# Fitting a nanobody to a phloem protein 2-like target

This site posed a problem of mixed chemistry. Tryptophans and aliphatic side chains lay among charged residues and polar loops, so a binder had to cover greasy surface without leaving buried polar groups short of partners. The target was a phloem protein 2-like protein from Dillenia turbinata, possibly a single domain of it, and the binder was a 118-residue nanobody (VHH).

Target sequence: MPKCQCKDLVGDTDFIEWQEAEKQFKVSPRGLNIVWGNSPQYWKLFKSMNGSEVAELIRVCWLEVVGAIENVCPGRKYQVGFRVALKPNARGWQDCTALVVAKVGESGKMIPTGLDLSQYYGKGFVDIPAEPLVVEVPEHASPSETKISFGLYEIRQGNWKSGLQIHYAFVREIGSIEQLHVGTARLPRPLPD

Starting nanobody: QVQLVESGGGLVQAGGSLRLSCVVSGSGFSLYPYGWYRQAPGKQRELVAAIFSDGATNYVDSVKGRFTISKDNAKKTVYLQMNSLKPEDTADYFCNLKILTRGFENVWGQGTQVTVSS

Backbone model:
Amino acid sequence: MPKCQCKDLVGDTDFIEWQEAEKQFKVSPRGLNIVWGNSPQYWKLFKSMNGSEVAELIRVCWLEVVGAIENVCPGRKYQVGFRVALKPNARGWQDCTALVVAKVGESGKMIPTGLDLSQYYGKGFVDIPAEPLVVEVPEHASPSETKISFGLYEIRQGNWKSGLQIHYAFVREIGSIEQLHVGTARLPRPLPD
Amino acid sequence: QVQLVESGGGLVQAGGSLRLSCVVSGSGFSLYPYGWYRQAPGKQRELVAAIFSDGATNYVDSVKGRFTISKDNAKKTVYLQMNSLKPEDTADYFCNLKILTRGFENVWGQGTQVTVSS
């Protein structure tokens, strides 16, 4: 009988969707890797009234949520972020800096941007970070340079955090690096299996 | 730069105990959060225990009450005390730190194998 059950929510590429009107990849909660996201003591997944799935943080000290988009277009700029809410009764976000991070490719350091989530108590869903986190995919990217990895972290402080709701992550095309060939198709790339 | 070296793994009977050590080289030991992760064959690597710079800890629910993460700043060492071991705890155990002060960076050790027999 199988006994081992992973306590993390493990990202499933079936929950990554290209949205043509917004020019973005939308990553629903089941498309994200959420540390202990399958432990109901720490996280709850539920469907909102409109059918969208939301991941709600019950409480943890170690907040780690990551994802990736494979096979993005070379020569493009992408904004990386999360659509989140803090419930009015959320706790633990005052005087703490969460990080949104992103990188292009398999190697190197992620580029962090810090934010104070406590400004969002009770304000409904908002996009974070408010100052856009932008990554650029090289014009002549090799296959290993066409992956955007990203995350939302609060692992600096050992305080208990609660009441964060994650609607989705996004990787949104916001421009191109010059020198793309005229006539090159600009279709979204299929996600790898 | 920063390097992590795990030790203390081995073969142990169910119900037994092991203590893993992670020696950290480099500066800034006390400033970083550390995690012990494990990976069974064919499974995803999972965080089982974390310790913050302020000494607070967080655990996956399946190891609460059995595992204790701690650190010794003078020895630059992070420990994982594993008691009441079960066969499902069999895995490679990895020490990890994430450097958050200048660009985000993951640092992993090479791992130490823990095998729990019935």
């Amino acid at each position: 009988m199988p006994k081992c059950q992973c306590k993390d929510l493990v990202g499933d590429t079936d929950f990554i969707e290209w949205q043509e009107a917004e020019k973005q990849f939308k990553v629903s909660p089941r498309g994200l890797n959420i540390v202990w996201g399958n432990s109901p003591q720490y996280w709850k997944l539920f469907k909102s009234m409109n059918g969208s799935e939301v991941a709600e943080l019950i409480r943890v000290c170690w907040l780690e949520v990551v994802g990736a988009i494979e096979n993005v277009c070379p020569g493009r700029k992408y904004q990386v972020g999360f659509r989140v809410a803090l419930k009015p009764n959320a706790r633990g976000w005052q005087d703490c800096t969460a990080l949104v991070v992103a990188k292009v490719g398999e190697s190197g350091k992620m580029i962090p941007t810090g934010l104070d989530l406590s400004q969002y108590y009770g304000k409904g869903f908002v996009d974070i970070p408010a100052e856009p986190l932008v990554v650029e995919v090289p014009e002549h990217a090799s296959p290993s340079e066409t992956k955007i990895s990203f995350g939302l972290y609060e692992i600096r402080q050992g305080n208990w955090k609660s009441g964060l709701q994650i609607h989705y992550a996004f990787v949104r095309e916001i421009g191109s690096i010059e020198q793309l060939h005229v006539g090159t198709a600009r279709l979204p790339r299929p996600l790898p299996d | 730069q920063v390097q992590l070296v795990e030790s203390g793994g081995g073969l142990v009977q169910a119900g037994g105990s092991l203590r893993l050590s992670c020696v950290v080289s480099g500066s800034g030991f006390s400033l970083y959060p550390y995690g012990w992760y494990r990976q069974a064959p064919g499974k995803q690597r999972e965080l089982v225990a974390a310790i913050f710079s302020d000494g607070a800890t967080n655990y996956v629910d399946s190891v609460k009450g059995r595992f204790t993460i701690s650190k010794d700043n003078a020895k630059k060492t992070v420990y994982l005390q594993m008691n009441s071991l079960k066969p499902e705890d069999t895995a490679d155990y990895f020490c990890n730190l994430k450097i958050l002060t200048r660009g985000f960076e993951n640092v992993w050790g090479q791992g130490t194998q823990v095998t729990v027999s019935s």

All structures and effects on binding were computed with a model, and none was measured. Each candidate was compared with the parent, meaning the best design up to that point. Numbering runs sequentially along each chain rather than following an antibody scheme, and residues belong to the nanobody unless marked as the target's.

## 1. Y34→K + Y59→R

This pair was predicted to destabilize the complex severely. In the parent, Y34 in CDR1 only grazed target W62, while Y59 in CDR2 hydrogen-bonded through its backbone to target Y42. The candidate had no reliable pose, so its contacts could not explain the loss. Trading two aromatic rings for positive charges may have disturbed the nanobody's own packing.

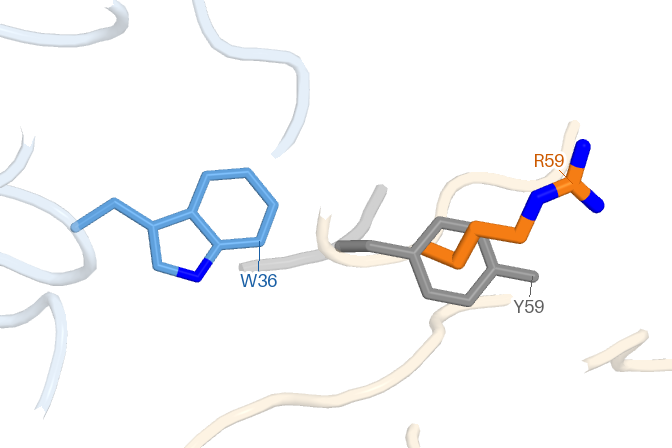
Y59→R near target W36, with the old side chain in gray, the new one in orange and the target in blue. The close-ups each come from a single predicted structure, whose polar contacts are dashed; the text counts only contacts that most of the models share.

## 2. F52→I + Y59→V

These CDR2 edits were predicted to leave stability about unchanged, and the parent stayed. F52 had rested against target C61, W62 and the loop from I155 to G158. Isoleucine kept all of that except target C61, and nearby D54 gained a hydrogen bond to the backbone of target G158. V59 preserved the bond to target Y42, which needed only main-chain atoms. Neither ring appeared essential.

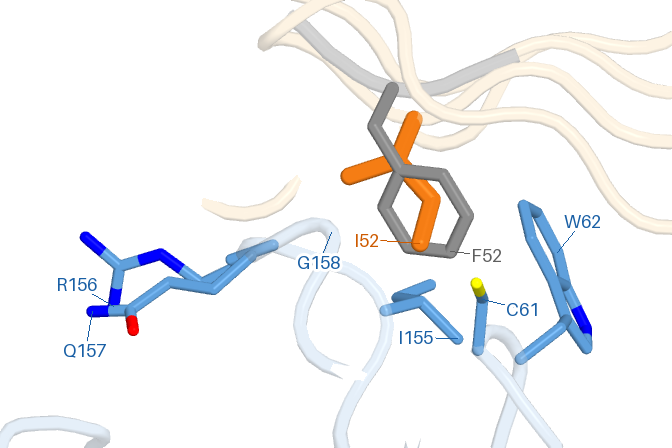
F52→I with target C61, W62 and I155 to G158.

## 3. P33→I + Y34→W

The model predicted that these CDR1 edits would strongly destabilize the complex. P33 had packed against target W62 and I155, with Y34 at the fringe of the contact. No dependable pose emerged. Losing proline's backbone constraint or enlarging its neighbor could each have reshaped the loop, but the two effects could not be separated.

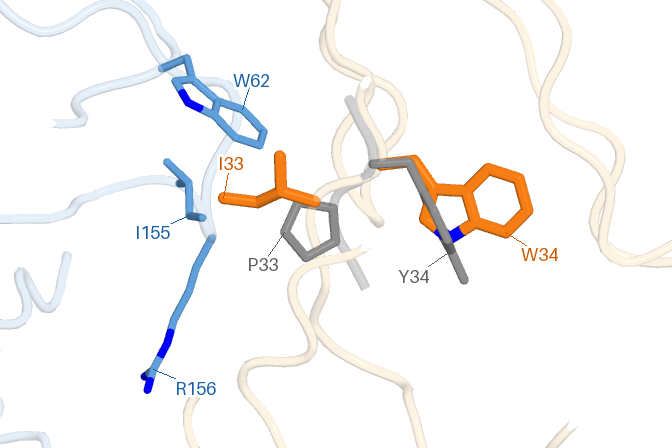
P33→I + Y34→W laid onto the parent's pose, beside target W62, I155 and R156.

## 4. N58→T + G103→S

Predicted stability hardly moved, so neither edit was kept. N58 in CDR2 had touched target W36 and C61 and hydrogen-bonded to the backbone of target C61 and W62. Threonine retained only the W36 contact, and Y59 lost its bond to target Y42. New interactions may have compensated: D61 bonded to target Q41 and Y42, though it lost its salt bridge to target K7, and K98 paired with target E64. Position 103 in CDR3 remained marginal, near target P112.

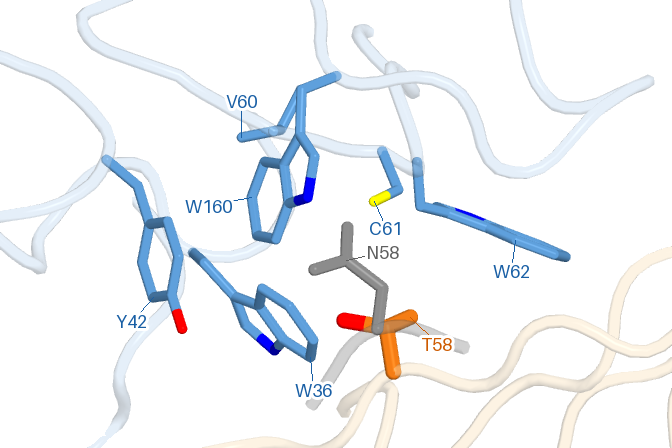
N58→T among target W36, Y42, V60, C61, W62 and W160.

## 5. K98→M + F104→Y

Together, these CDR3 edits were predicted to destabilize the complex heavily. K98 had lain against target W62, Y153 and I155. F104 had packed against target V101, M110 and Y153, with a main-chain hydrogen bond to M110. Methionine removed a charge and tyrosine added a hydroxyl, but without a trustworthy pose it was unclear which mattered.

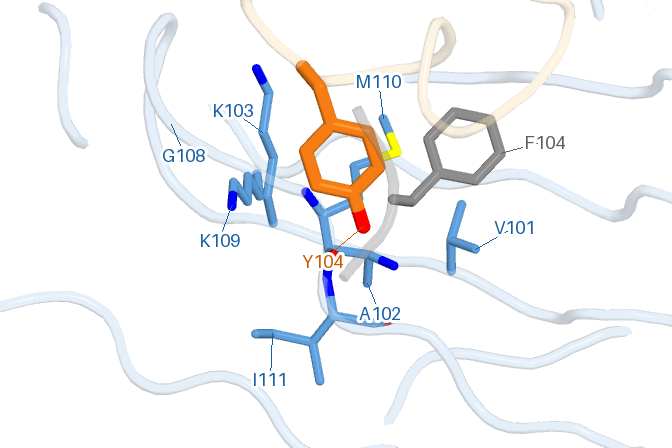
F104→Y laid onto the parent's pose, with target V101 to K103 and G108 to I111.

## 6. L100→I + R102→Q

The prediction for this CDR3 pair was a destabilized complex. L100 had contacted target L99, I155 and R156, and bonded to R156 through its backbone. Isoleucine lost both that bond and the I155 contact, perhaps because branching next to the backbone altered how the loop sat. R102 had only brushed target K109, and glutamine made no lasting contact. Farther away, D61 lost its interactions with target K7 and S39 as a salt bridge and hydrogen bond, while K98 gained a salt bridge to target E64.

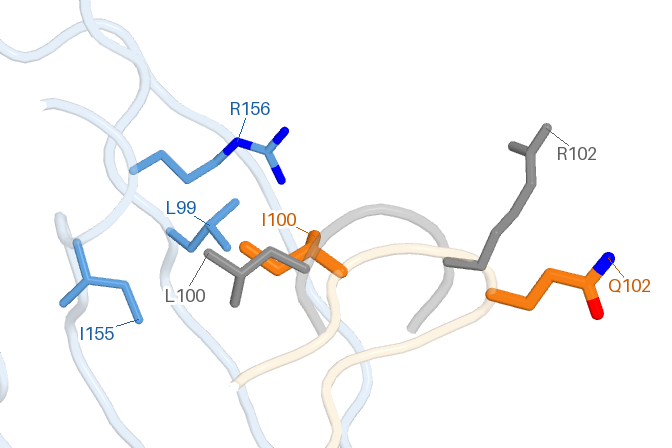
L100→I + R102→Q, with target L99, I155 and R156.

## 7. N58→I + Y59→M

A large destabilization was predicted for these CDR2 edits. I58 packed against target W36, C61 and W62, but could not make asparagine's hydrogen bonds. M59 lost the backbone bond to target Y42. Candidate 4 had shed the same bonds with little effect, so their loss alone was an incomplete explanation. A larger, wholly nonpolar group against the target's backbone may have added a penalty, though M59 could also have contributed.

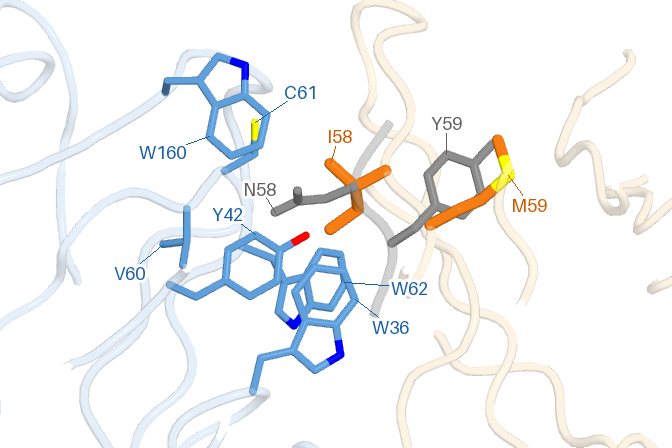
N58→I + Y59→M among target W36, Y42, V60, C61, W62 and W160.

## 8. L31→R + A56→G

This combination was predicted to stabilize the complex, and it became the parent. Position 31 in CDR1 made no steady target contact with either side chain. Removing the methyl group at position 56 in CDR2 weakened contact with target G158, while D54 gained a hydrogen bond to that residue's backbone. F104 lost its contact with target V101 and its bond to target M110.

Glycine may have eased the CDR2 turn, and arginine may have suited an exposed position better than leucine. The contacts did not settle it, since the same D54 bond had appeared in candidate 2 without a gain.

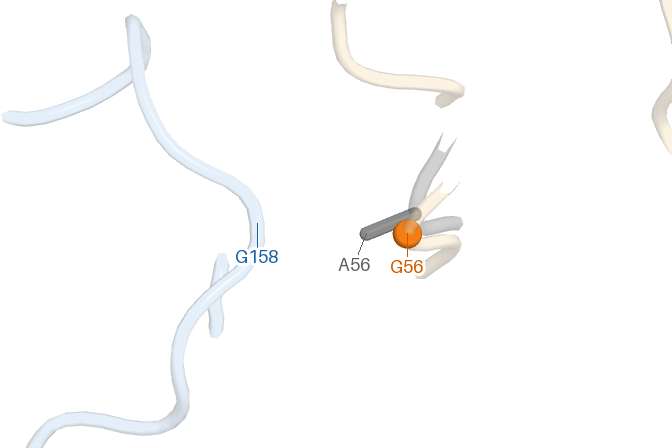
A56→G beside target G158.

## 9. D54→R + F104→S

Against the new parent, these edits were predicted to destabilize the complex sharply. D54 in CDR2 had bonded to the backbone of target G158, and F104 in CDR3 had still covered target M110 and Y153. The candidate could not be placed reliably. Arginine cannot replace a carboxylate as a hydrogen-bond acceptor and would bring positive charge toward the loop carrying target R156. That was one plausible cause, though the serine's effect was unknown.

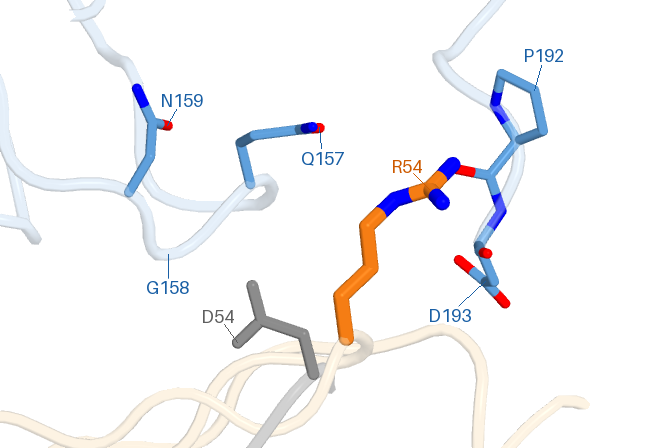
D54→R with target Q157, G158, N159, P192 and D193.

## 10. N58→Y + Y59→L

Here the complex was predicted to be much less stable. Y58 kept the packing against target W36, C61 and W160, but exchanged asparagine's bonds to the target backbone for one to target Y42. L59 had no steady contact. Framework residue L47 lost its backbone bond to target W36, and D61 its salt bridge to target K7. Taken with candidates 4 and 7, this suggested that position 58 suited a small polar residue, although both larger replacements came with edits at 59.

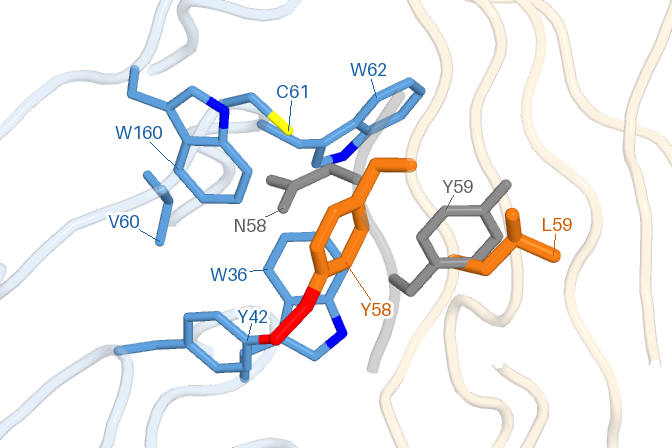
N58→Y + Y59→L among target W36, Y42, V60, C61, W62 and W160.

## 11. F52→N + F104→E

Replacing these two phenylalanines was predicted to stabilize the complex, and both edits were carried forward. F52 had offered only packing. N52 gave up contact with target W62 but hydrogen-bonded to the backbone of target C61, I155 and Q157. Its neighbor S53 gained a main-chain bond to target R156. E104 left target M110 and Y153 and found no steady partner.

The likeliest reading was that an amide, able to both donate and accept hydrogen bonds, satisfied backbone groups that phenylalanine and isoleucine could only cover. Still, no candidate isolated N52 from E104.

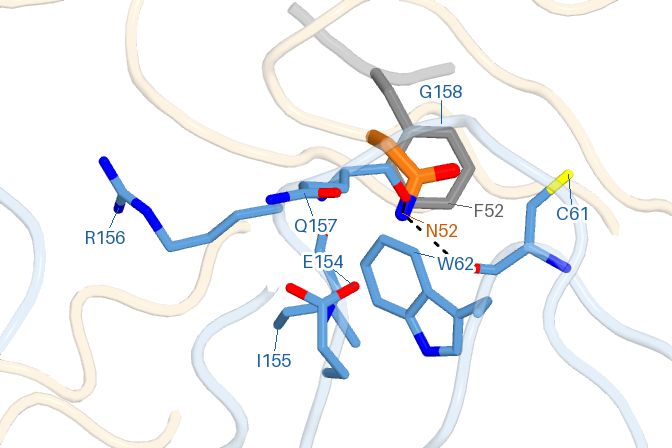
F52→N with target C61, W62 and E154 to G158.

## 12. R31→K + A50→W

These edits were predicted to destabilize the complex greatly, and the parent was retained. R31 in CDR1 had only skimmed target R156, whereas A50 in CDR2 sat directly against target W62. No credible pose was obtained. Lysine preserved the charge at a peripheral position, so crowding from an indole in place of a methyl group seemed the more likely cause.

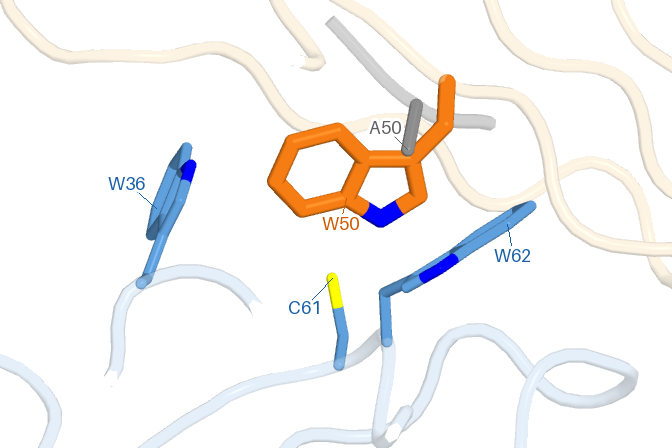
A50→W beside target W36, C61 and W62.

## 13. Y59→F + L100→R

The pair was predicted to be roughly neutral and was not adopted. F59 kept the backbone bond to target Y42 without a hydroxyl. In CDR3, L100 had packed against target L99 and Y153, while R100 lay against target L99 and R156, bringing like charges together. K98 gained a backbone bond to target R156, and E105 lost its salt bridge to target K103. Gains and losses may have canceled.

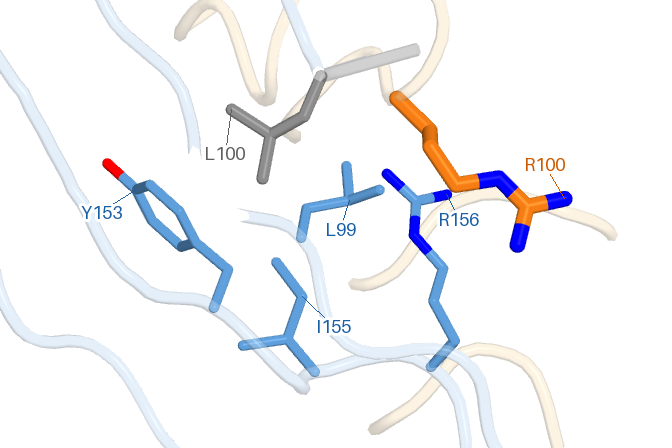
L100→R with target L99, Y153, I155 and R156.

## 14. N52→F + R102→E

The computed effect was a major destabilization. Phenylalanine removed the amide that had bonded to the backbone of target C61, I155 and Q157, and glutamate reversed a CDR3 charge at the edge of the site, near target K109. No reliable pose remained. This fitted an important role for N52, but earlier parents had docked with F52, so R102→E or the presence of E104 probably mattered too.

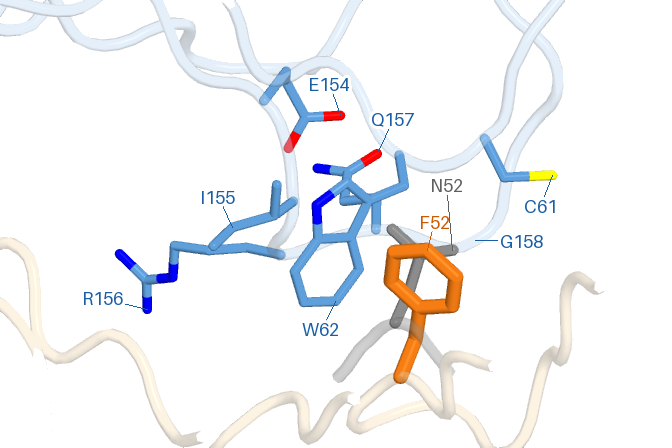
N52→F with target C61, W62 and E154 to G158.

## 15. G56→N + T57→H

No appreciable change in stability was predicted for these CDR2 edits, and the parent stayed. Where glycine had scarcely reached target G158, N56 packed against target C61 and G158 and bonded to the G158 backbone. H57, like threonine, only grazed target C61 and W160. Meanwhile N52 lost packing against target I155 and R156, and D54 lost a main-chain bond to target R156. The new contacts seemed to come at the expense of existing ones.

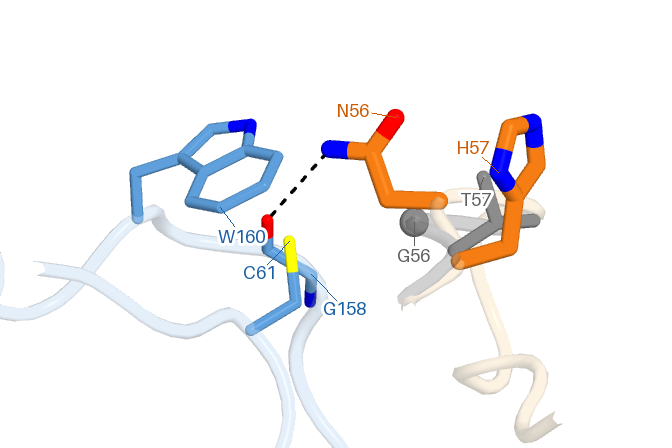
G56→N + T57→H beside target C61, G158 and W160.

## 16. L100→I + T101→F

These CDR3 edits were predicted to destabilize the complex. I100 kept leucine's contacts with target L99 and Y153. T101 had touched target P192, and phenylalanine extended this to target L99 and R156, while K98 lost contact with target Y153. The contacts gave no clear reason for the decline. Both candidates carrying I100 fared worse, whereas the one with R100 held level, hinting that branching near the backbone was unwelcome.

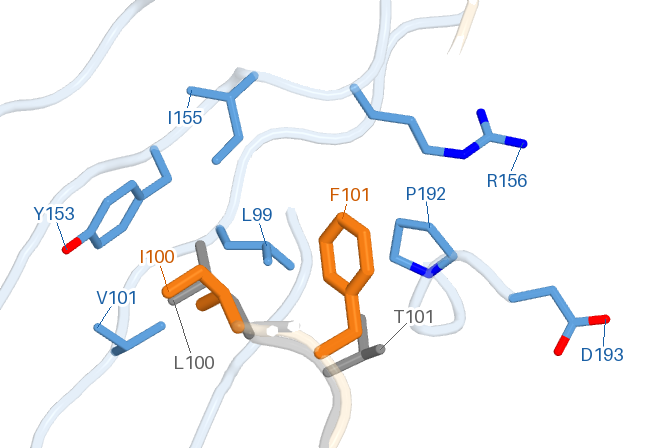
L100→I + T101→F with target L99, V101, Y153, I155, R156, P192 and D193.

## What this target wants from a binder

The best design was candidate 11, carrying L31→R + F52→N + A56→G + F104→E. It had a confidently modeled interface and was predicted to form a far more stable complex than the starting nanobody.

Final nanobody: QVQLVESGGGLVQAGGSLRLSCVVSGSGFSRYPYGWYRQAPGKQRELVAAINSDGGTNYVDSVKGRFTISKDNAKKTVYLQMNSLKPEDTADYFCNLKILTRGEENVWGQGTQVTVSS

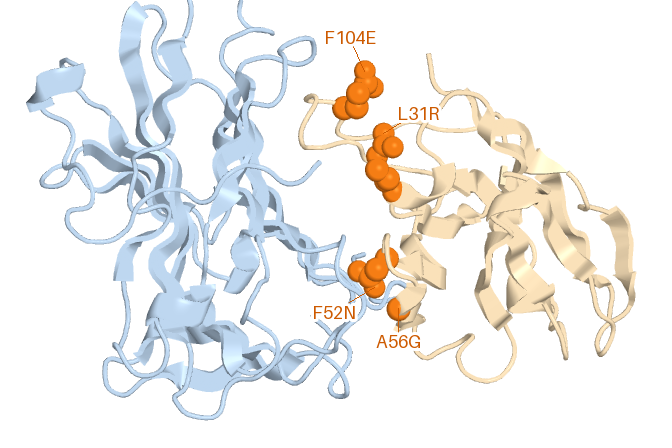
The final complex, with the target in pale blue, the nanobody in pale orange and the changed side chains as orange spheres.

The predictions favored compact polar CDR2 residues facing the target's backbone. N52 bonded to target C61, I155 and Q157, N58 to target C61 and W62, and S53 and D54 to the target loop from R156 to G158. Position 59 contributed through its backbone and tolerated valine or phenylalanine.

The favored design covered target W62 with modest nonpolar groups at P33, L47 and A50, with L47 also meeting target W36. Framework residues D61 and K64 bonded to target Q41. In CDR3, L100 packed against target L99 and Y153, while K98 and E105 formed salt bridges with target E64 and K103. An aromatic ring at 104 was dispensable, at least alongside N52.

The predictions argued against bulk at 50, larger hydrophobic residues at 58, arginine at 54, isoleucine at 100 and the tested replacements at 33 and 34. Every edit came paired with another, so these remained inferences. Overall, the model favored satisfying this target's backbone with small polar side chains over adding more hydrophobic surface.